Engineer: The target is a DUF2284 domain-containing protein from Eubacteriaceae: MEAIVDVVQGKISNYNQIDKDSIILSDEVRNLCEKNYCGSYGKNWVCPPAIENLDSIRDTFENYNNFMVLHEVYELNDSYDWEGMVNSAKDFQEKLLSVKKGFGKDFDFKIFGVGACSLCKTCTYPEDKPCRRPEDKIISLEASGIDVMSLMKDNNLQYNNGPNTVTYIGGILY
The starting design is a 67-residue minibinder: NMTIKEMIEEYAKKLMRAGSFSIINLGGSKKSMVKFFYAALKNSPAMRELYEKNREKVDKELKELLQ

Predicted starting complex, target first:
Amino acid sequence: MEAIVDVVQGKISNYNQIDKDSIILSDEVRNLCEKNYCGSYGKNWVCPPAIENLDSIRDTFENYNNFMVLHEVYELNDSYDWEGMVNSAKDFQEKLLSVKKGFGKDFDFKIFGVGACSLCKTCTYPEDKPCRRPEDKIISLEASGIDVMSLMKDNNLQYNNGPNTVTYIGGILY
Amino acid sequence: NMTIKEMIEEYAKKLMRAGSFSIINLGGSKKSMVKFFYAALKNSPAMRELYEKNREKVDKELKELLQ
Repeated sequence: MEAIVDVVQGKISNYNQIDKDSIILSDEVRNLCEKNYCGSYGKNWVCPPAIENLDSIRDTFENYNNFMVLHEVYELNDSYDWEGMVNSAKDFQEKLLSVKKGFGKDFDFKIFGVGACSLCKTCTYPEDKPCRRPEDKIISLEASGIDVMSLMKDNNLQYNNGPNTVTYIGGILY
Repeated sequence: NMTIKEMIEEYAKKLMRAGSFSIINLGGSKKSMVKFFYAALKNSPAMRELYEKNREKVDKELKELLQ
């Protein structure tokens, strides 16, 4: 417990332990990736179909007792500020990588983020080549079948922080 | 039969269920809304399909917004 807080504190502004068993892994949410609303389906090592199926992820969740929600709130220039949303997502992904690298090799955890992978200019997945940075990739909560909006609401956490903001959410199983 | 705003809201709802976007229907400029819409079309095959289903109405709305 204290070890995880020591790693997270100072890297992410908001962190909250929640009941791991409150988390629902949904086929409906996972299958939204196949609709390709974000455009990243089948294009990188952290999106379907490259990542493990939902049943395998459910098995992973059973091996851990605790979950910590991580989130950041970013201000936007207006409610449609696409560039602000993209830049904020990159900033959040960098913060999550910093958290991941902050754990010792013997600490057993899984970290989840938001969106597709942006670690490399060009991903090797479409070329059928191994990932260049397998230790650094972070699979998203949504690709893991988690309805992020419901997760936040069910745990009394603010996912909508008012006009001209965006909230990005990740998590740690431990 | 959807407006540009309704299409953006549908896109945002899907991303909010699977990711965290906080899109507020108010407080944005028409220019920002059009820019967002074009980015959505560029990045999202689902949004391109939705656009084609609503092409006549959306094209008319874009013409009005770009005056």
Where does it sit?

Analyst: All structures and binding effects here are computed, not measured. The binder's first and fourth helices meet the target's Tyr37 loop. Its second lies against target Leu32, Glu142 and Tyr168, and its third against Tyr80, Trp82 and Met85. The loop between these two reaches target Asp78 and Ser79. This design is the template until a mutant improves on it.

Engineer: What do K14R and A46K do?

Analyst: The mutant is predicted to bind about as well as the template. Both new side chains still rest on target Tyr37, although position 14 loses Leu32. The template stays.

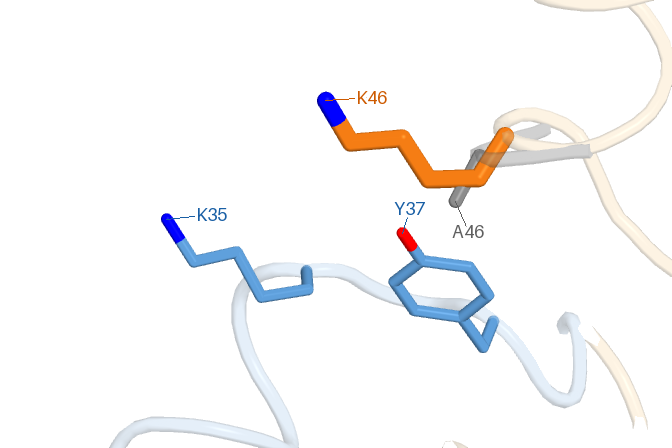
A46K near target Lys35 and Tyr37, with the old side chain gray, the new one orange and target residues blue. Throughout, dashed lines are the polar contacts of just the one model drawn; the description keeps to bonds found in a majority of the models.

Engineer: And A18F, S32V, F36R and P45G?

Analyst: They are predicted to be strongly deleterious, and no reliable bound structure emerges. Valine cannot make binder Ser32's hydrogen bond to target Asp78, and arginine puts a charge where binder Phe36 lies against target Tyr80, Trp82 and Met85. Either could hurt, but neither is isolated.

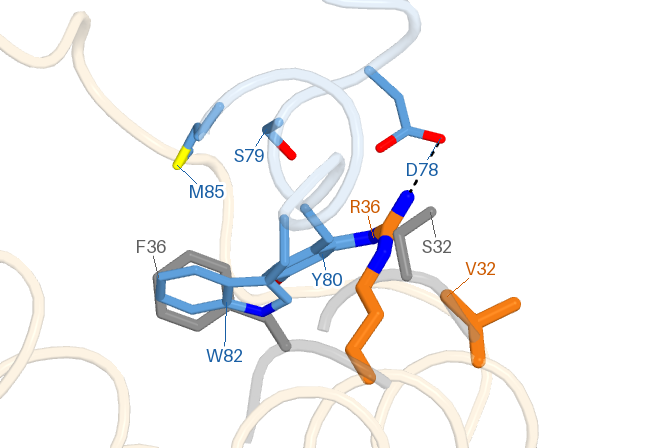
F36R and S32V with target Asp78, Tyr80, Trp82 and Met85.

Engineer: What about I24L, G28N, M33W and S44E?

Analyst: This mutant is predicted to bind far more weakly, also without a trustworthy placement. In the template, Ile24 touches target Gly162 and Pro163, Gly28 skirts Ser79, Met33 meets Tyr80, and Ser44 hydrogen-bonds to Tyr37's backbone. Reshaped or larger side chains may not fit these spots.

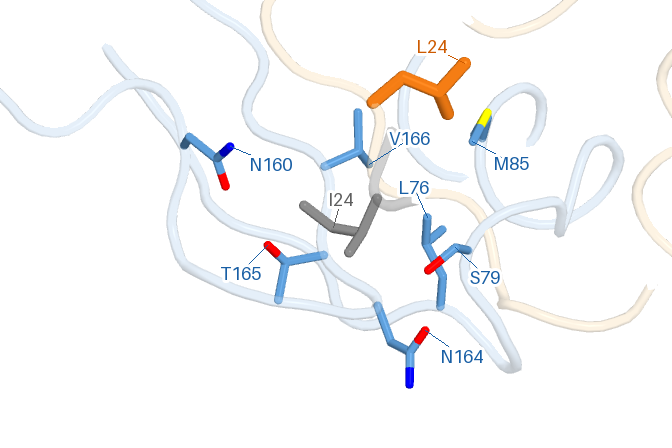
I24L, laid onto the template's pose, near target Ser79, Asn160 and Val166.

Engineer: How do Y11Q and A39K fare?

Analyst: The pair is predicted to be neutral. Binder position 11 trades packing against target Tyr37 for a hydrogen bond to its backbone, and lysine at 39 keeps alanine's contact with target Trp82. Neither edit is kept.

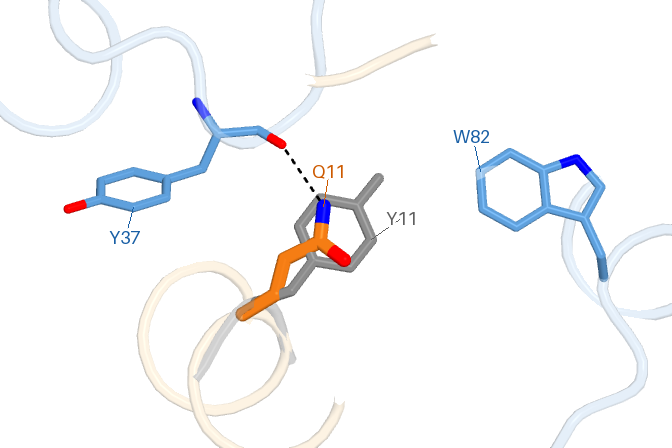
Y11Q with target Tyr37 and Trp82.

Engineer: Take M16R, N43E, S44N and A46V.

Analyst: They are expected to leave affinity about unchanged. Binder Arg16 adds contact with target Met149, Asn44 preserves the bond to Tyr37's backbone, and Val46 stays against that residue. Binder Glu43 exchanges a backbone bond with target Gly39 for packing on Trp82. Losses elsewhere may cancel the gains, and the template stands.

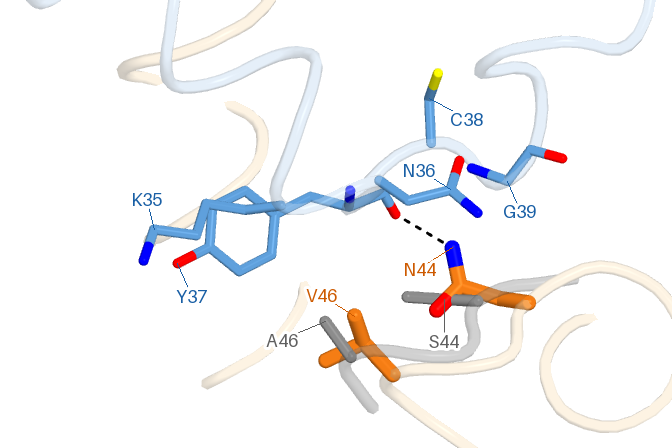
S44N and A46V beside target Asn36, Tyr37 and Cys38.

Engineer: What happens with A18F, S22N, S44E and A46E?

Analyst: The mutant is predicted to bind worse. Binder positions 22 and 44 lose their hydrogen bonds to the backbones of target Thr165 and Tyr37. Binder Phe18 reaches target Leu32 and Glu46 bonds to Tyr37, apparently without compensating. Glutamate at 44 lacks the hydrogen-bond donor that serine and asparagine offer.

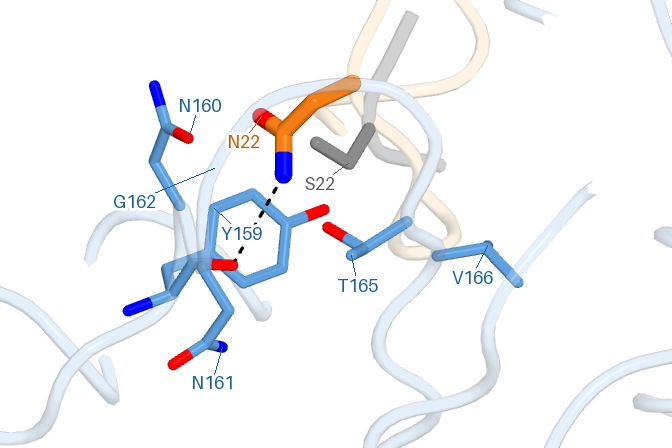
S22N near target Tyr159, Asn160 and Thr165.

Engineer: And K14S, R17A, I24K and A39G?

Analyst: These are expected to reduce affinity. Alanine at 17 gives up arginine's salt bridges to target Glu28 and Asp147. Binder Ser14 loses target Leu32, Lys24 leaves Gly162 and Pro163, and Gly39 hardly reaches Trp82. The binder's loop gains other contacts, but thinner packing at several sites may outweigh them.

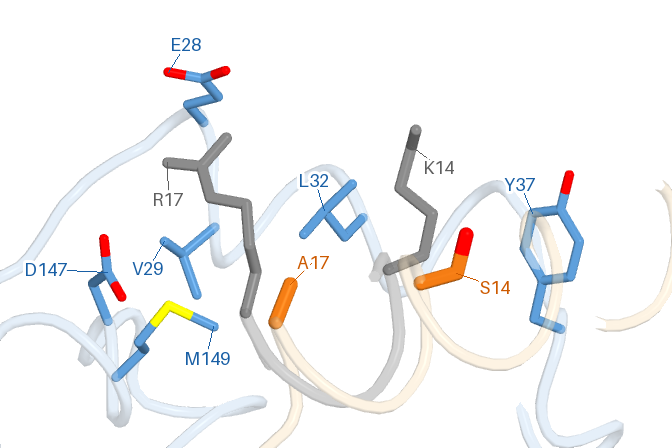
R17A and K14S with target Glu28, Leu32, Tyr37 and Asp147.

Engineer: What about E10W and G27F?

Analyst: The mutant is predicted to bind much as the template does, so it is set aside. Binder Trp10 settles against target Tyr37, and Phe27 bonds to Ser79 through its backbone. The added contacts don't explain the flat result.

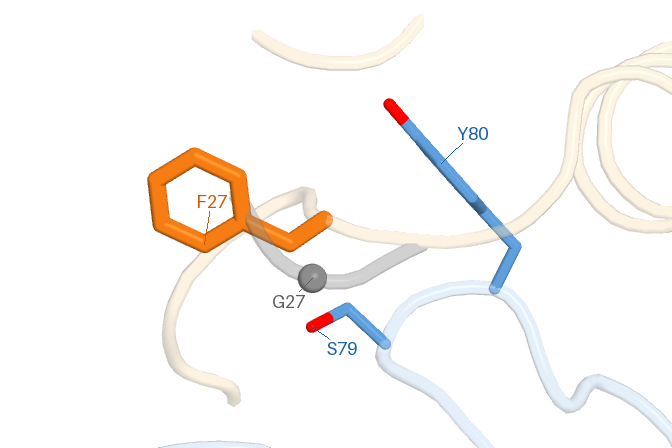
G27F beside target Ser79 and Tyr80.

Engineer: Now Y11F, R17K, A39K and A46V?

Analyst: Together they are predicted to be neutral, and the template holds. Binder Phe11 leaves target Tyr37, while Val46 remains there. Binder Lys17 loses both of arginine's salt bridges, but Lys39 forms one with target Glu83, and Ser20 gains bonds to Glu142 and Ile169. The bridges from 17 therefore look replaceable.

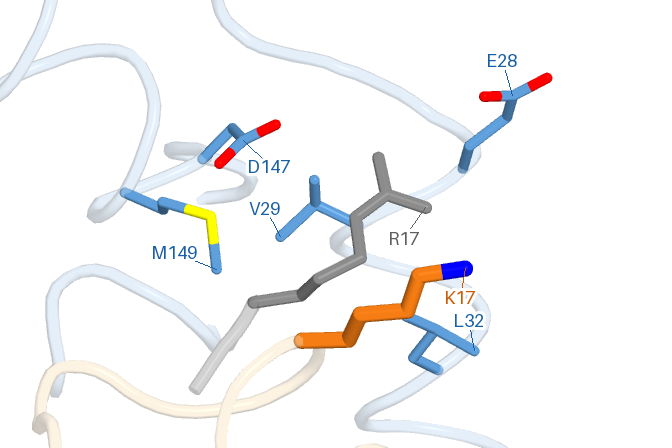
R17K near target Glu28, Leu32 and Asp147.

Engineer: What do F21E and N43K do?

Analyst: This mutant is predicted to bind more tightly and becomes the template. Binder position 21, on the second helix, moves from target Met85 and Tyr168 to Tyr159 and Asn160, hydrogen-bonding to the latter. At the end of the third helix, Lys43 replaces a backbone bond to target Gly39 with one to Cys38's backbone and lies against Trp82. Both side chains pair a carbon stem with a polar tip, which may suit these mixed surfaces, though the credit cannot be divided.

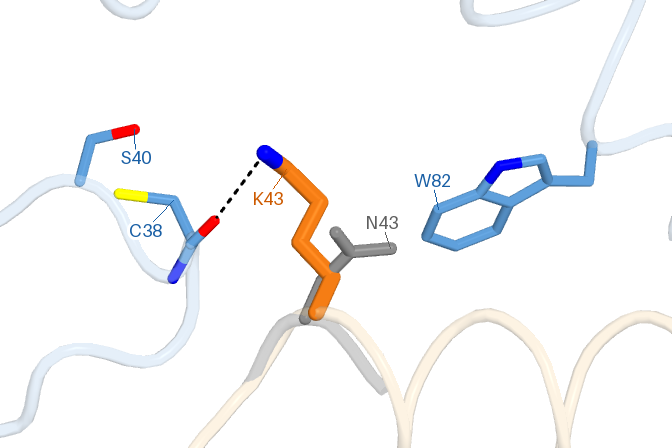
N43K with target Cys38 and Trp82.

Engineer: From there, K5E, L26E, F36I and K43S?

Analyst: They are expected to reduce affinity sharply. Binder Ser43 loses lysine's contacts with target Cys38 and Trp82. Binder Ile36 keeps phenylalanine's partners, but may fill the aromatic patch less well. Glu5 gains a bond to target Tyr80 and Glu26 only brushes Ser79, though both add negative charge in the region of target Asp78.

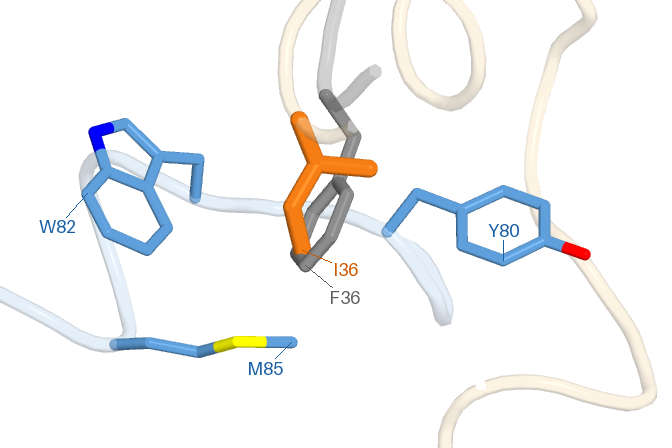
F36I against target Tyr80, Trp82 and Met85.

Engineer: And L15G, N25L, L26K and A46P?

Analyst: The set is predicted to be beneficial, and all four edits carry forward. The binder shifts on the target. Its Gly15 largely lets go of target Cys38, while in the loop Leu25 gains hydrophobic contact with Tyr80 and Lys26 makes a backbone bond to Ser79. Binder Pro46 covers target Asn36 as well as Tyr37, and proline often suits a helix's first turn. The gain may come from the whole rearrangement.

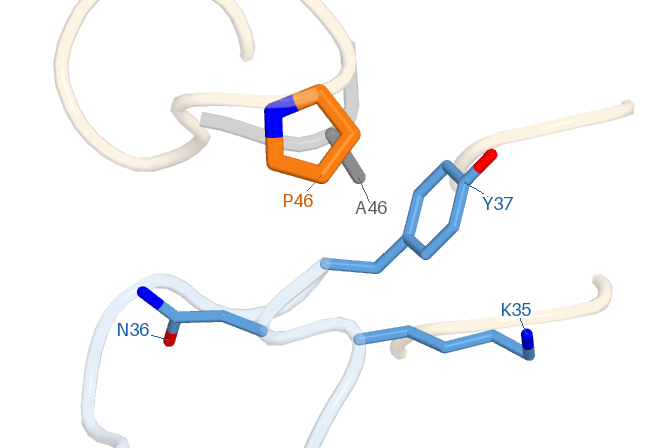
A46P beside target Lys35, Asn36 and Tyr37.

Engineer: What about K14D, G19M, A39K and P45E?

Analyst: The mutant is predicted to bind more weakly than the new template. Binder Met19 reaches target Met85 but lacks glycine's backbone bond to Tyr159. Positions 14 and 39 keep their partners, and 45 stays marginal. Binder Glu10 loses its hold on target Tyr37, perhaps repelled by the new Asp14 one turn away.

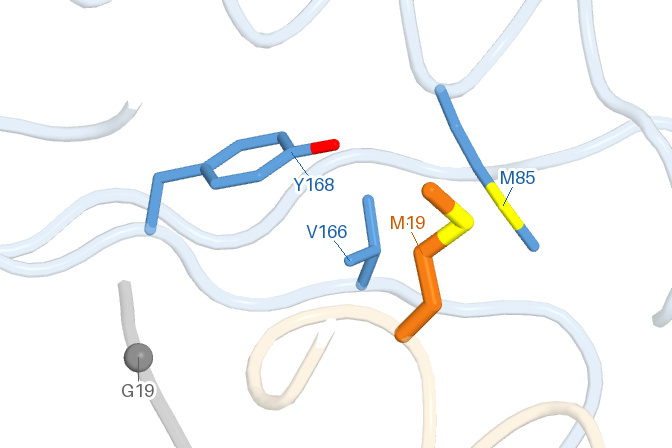
G19M, with the old binder laid onto the new pose, near target Met85, Val166 and Tyr168.

Engineer: How about I8R, A18Y, S22M and A39P?

Analyst: This one is predicted to bind much worse. In the template, Ser22 hydrogen-bonds to target Asn160 and Tyr159's backbone; methionine loses both and turns to Val148, Met149 and Ile169. Binder Arg8 adds a bond to target Ser79, and Tyr18 meets Leu32, though its ring may crowd a spot that alanine fits. Binder Pro39 still touches target Trp82 but could distort the third helix.

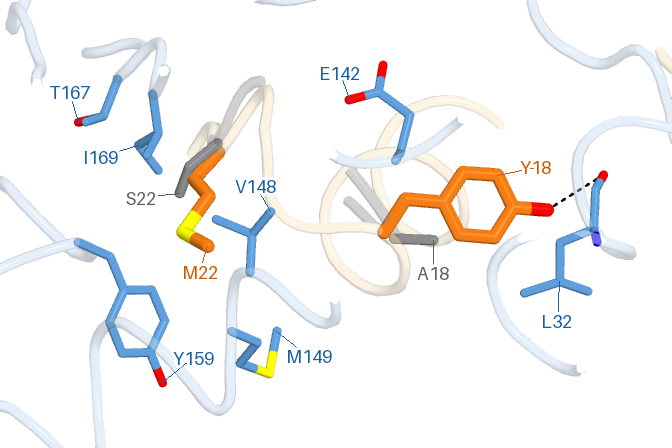
S22M and A18Y with target Leu32, Met149, Tyr159 and Ile169.

Engineer: And K14Y with G19Q?

Analyst: The pair is expected to enhance affinity and gives a new template. Binder Tyr14 brings a ring to target Tyr37 in place of lysine's flexible chain. Binder Gln19 trades the backbone bond to target Tyr159 for packing on the strand residues Val166 and Tyr168. Binder Arg17 and Ala18 also gain contacts, while Ser20 loses several. Closer packing is a plausible cause, with neither edit isolated.

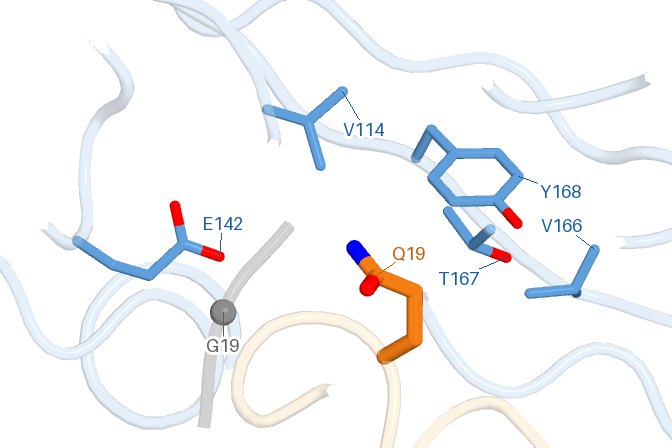
G19Q, with the old binder laid onto the new pose, near target Val166 and Tyr168.

Engineer: What do E10F and Y14W do?

Analyst: They are predicted to be deleterious. Both rings touch target Tyr37, but phenylalanine cannot make binder Glu10's hydrogen bond to it. The binder also exchanges bonds elsewhere, losing Glu21's to target Tyr159. Two bulky neighbors may fit less well than the glutamate and tyrosine.

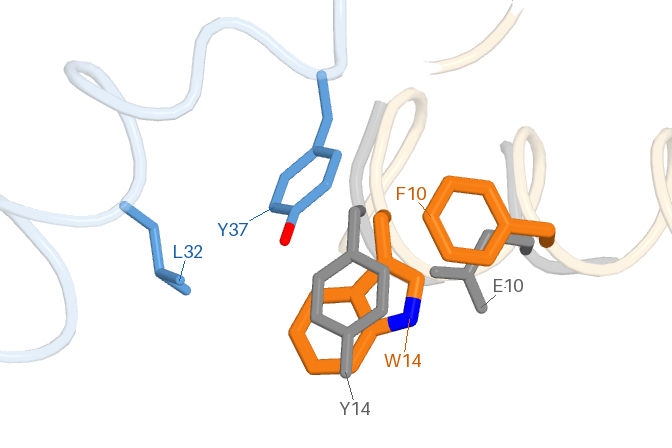
Y14W and E10F with target Leu32 and Tyr37.

Engineer: Which design comes out best?

Analyst: The one carrying K14Y, L15G, G19Q, F21E, N25L, L26K, N43K and A46P. It is predicted to bind far better than the start, with a confidently modelled interface: NMTIKEMIEEYAKYGMRAQSESIILKGGSKKSMVKFFYAALKKSPPMRELYEKNREKVDKELKELLQ

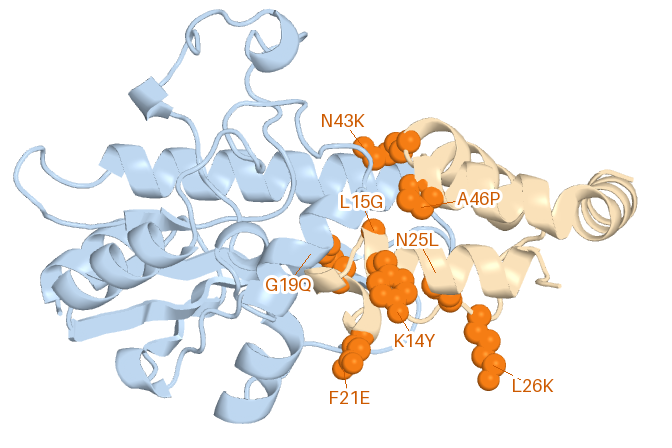
The final complex, with the target pale blue, the binder pale orange and side chains that differ from the start as orange spheres.

Engineer: So what does this target want from a binder?

Analyst: The predictions favor covering three areas. Around target Tyr80, Trp82 and Met85, they favor hydrophobic packing from binder Ile8, Leu25, Met33 and Phe36, with Lys43's stem on Trp82 and loop backbone bonds to Asp78 and Ser79. Around target Tyr37, they favor a ring from binder Tyr14, hydrogen bonds from Glu10 and Ser44, and compact Pro46. Along the target's strands and neighboring loop, they favor long polar side chains at binder 19 and 21, small Ser22, and Ile24 against Pro163. Nearby, small Ala18 meets target Glu142 and Val148.

They disfavor mutants with rings at 18, larger residues at 22, replacements for Ile24 or Phe36, glycine or proline at 39, or glutamate at 44. Every edit comes in a combination, so these preferences are inferences about single positions, and extra contacts alone do not reliably improve predicted binding.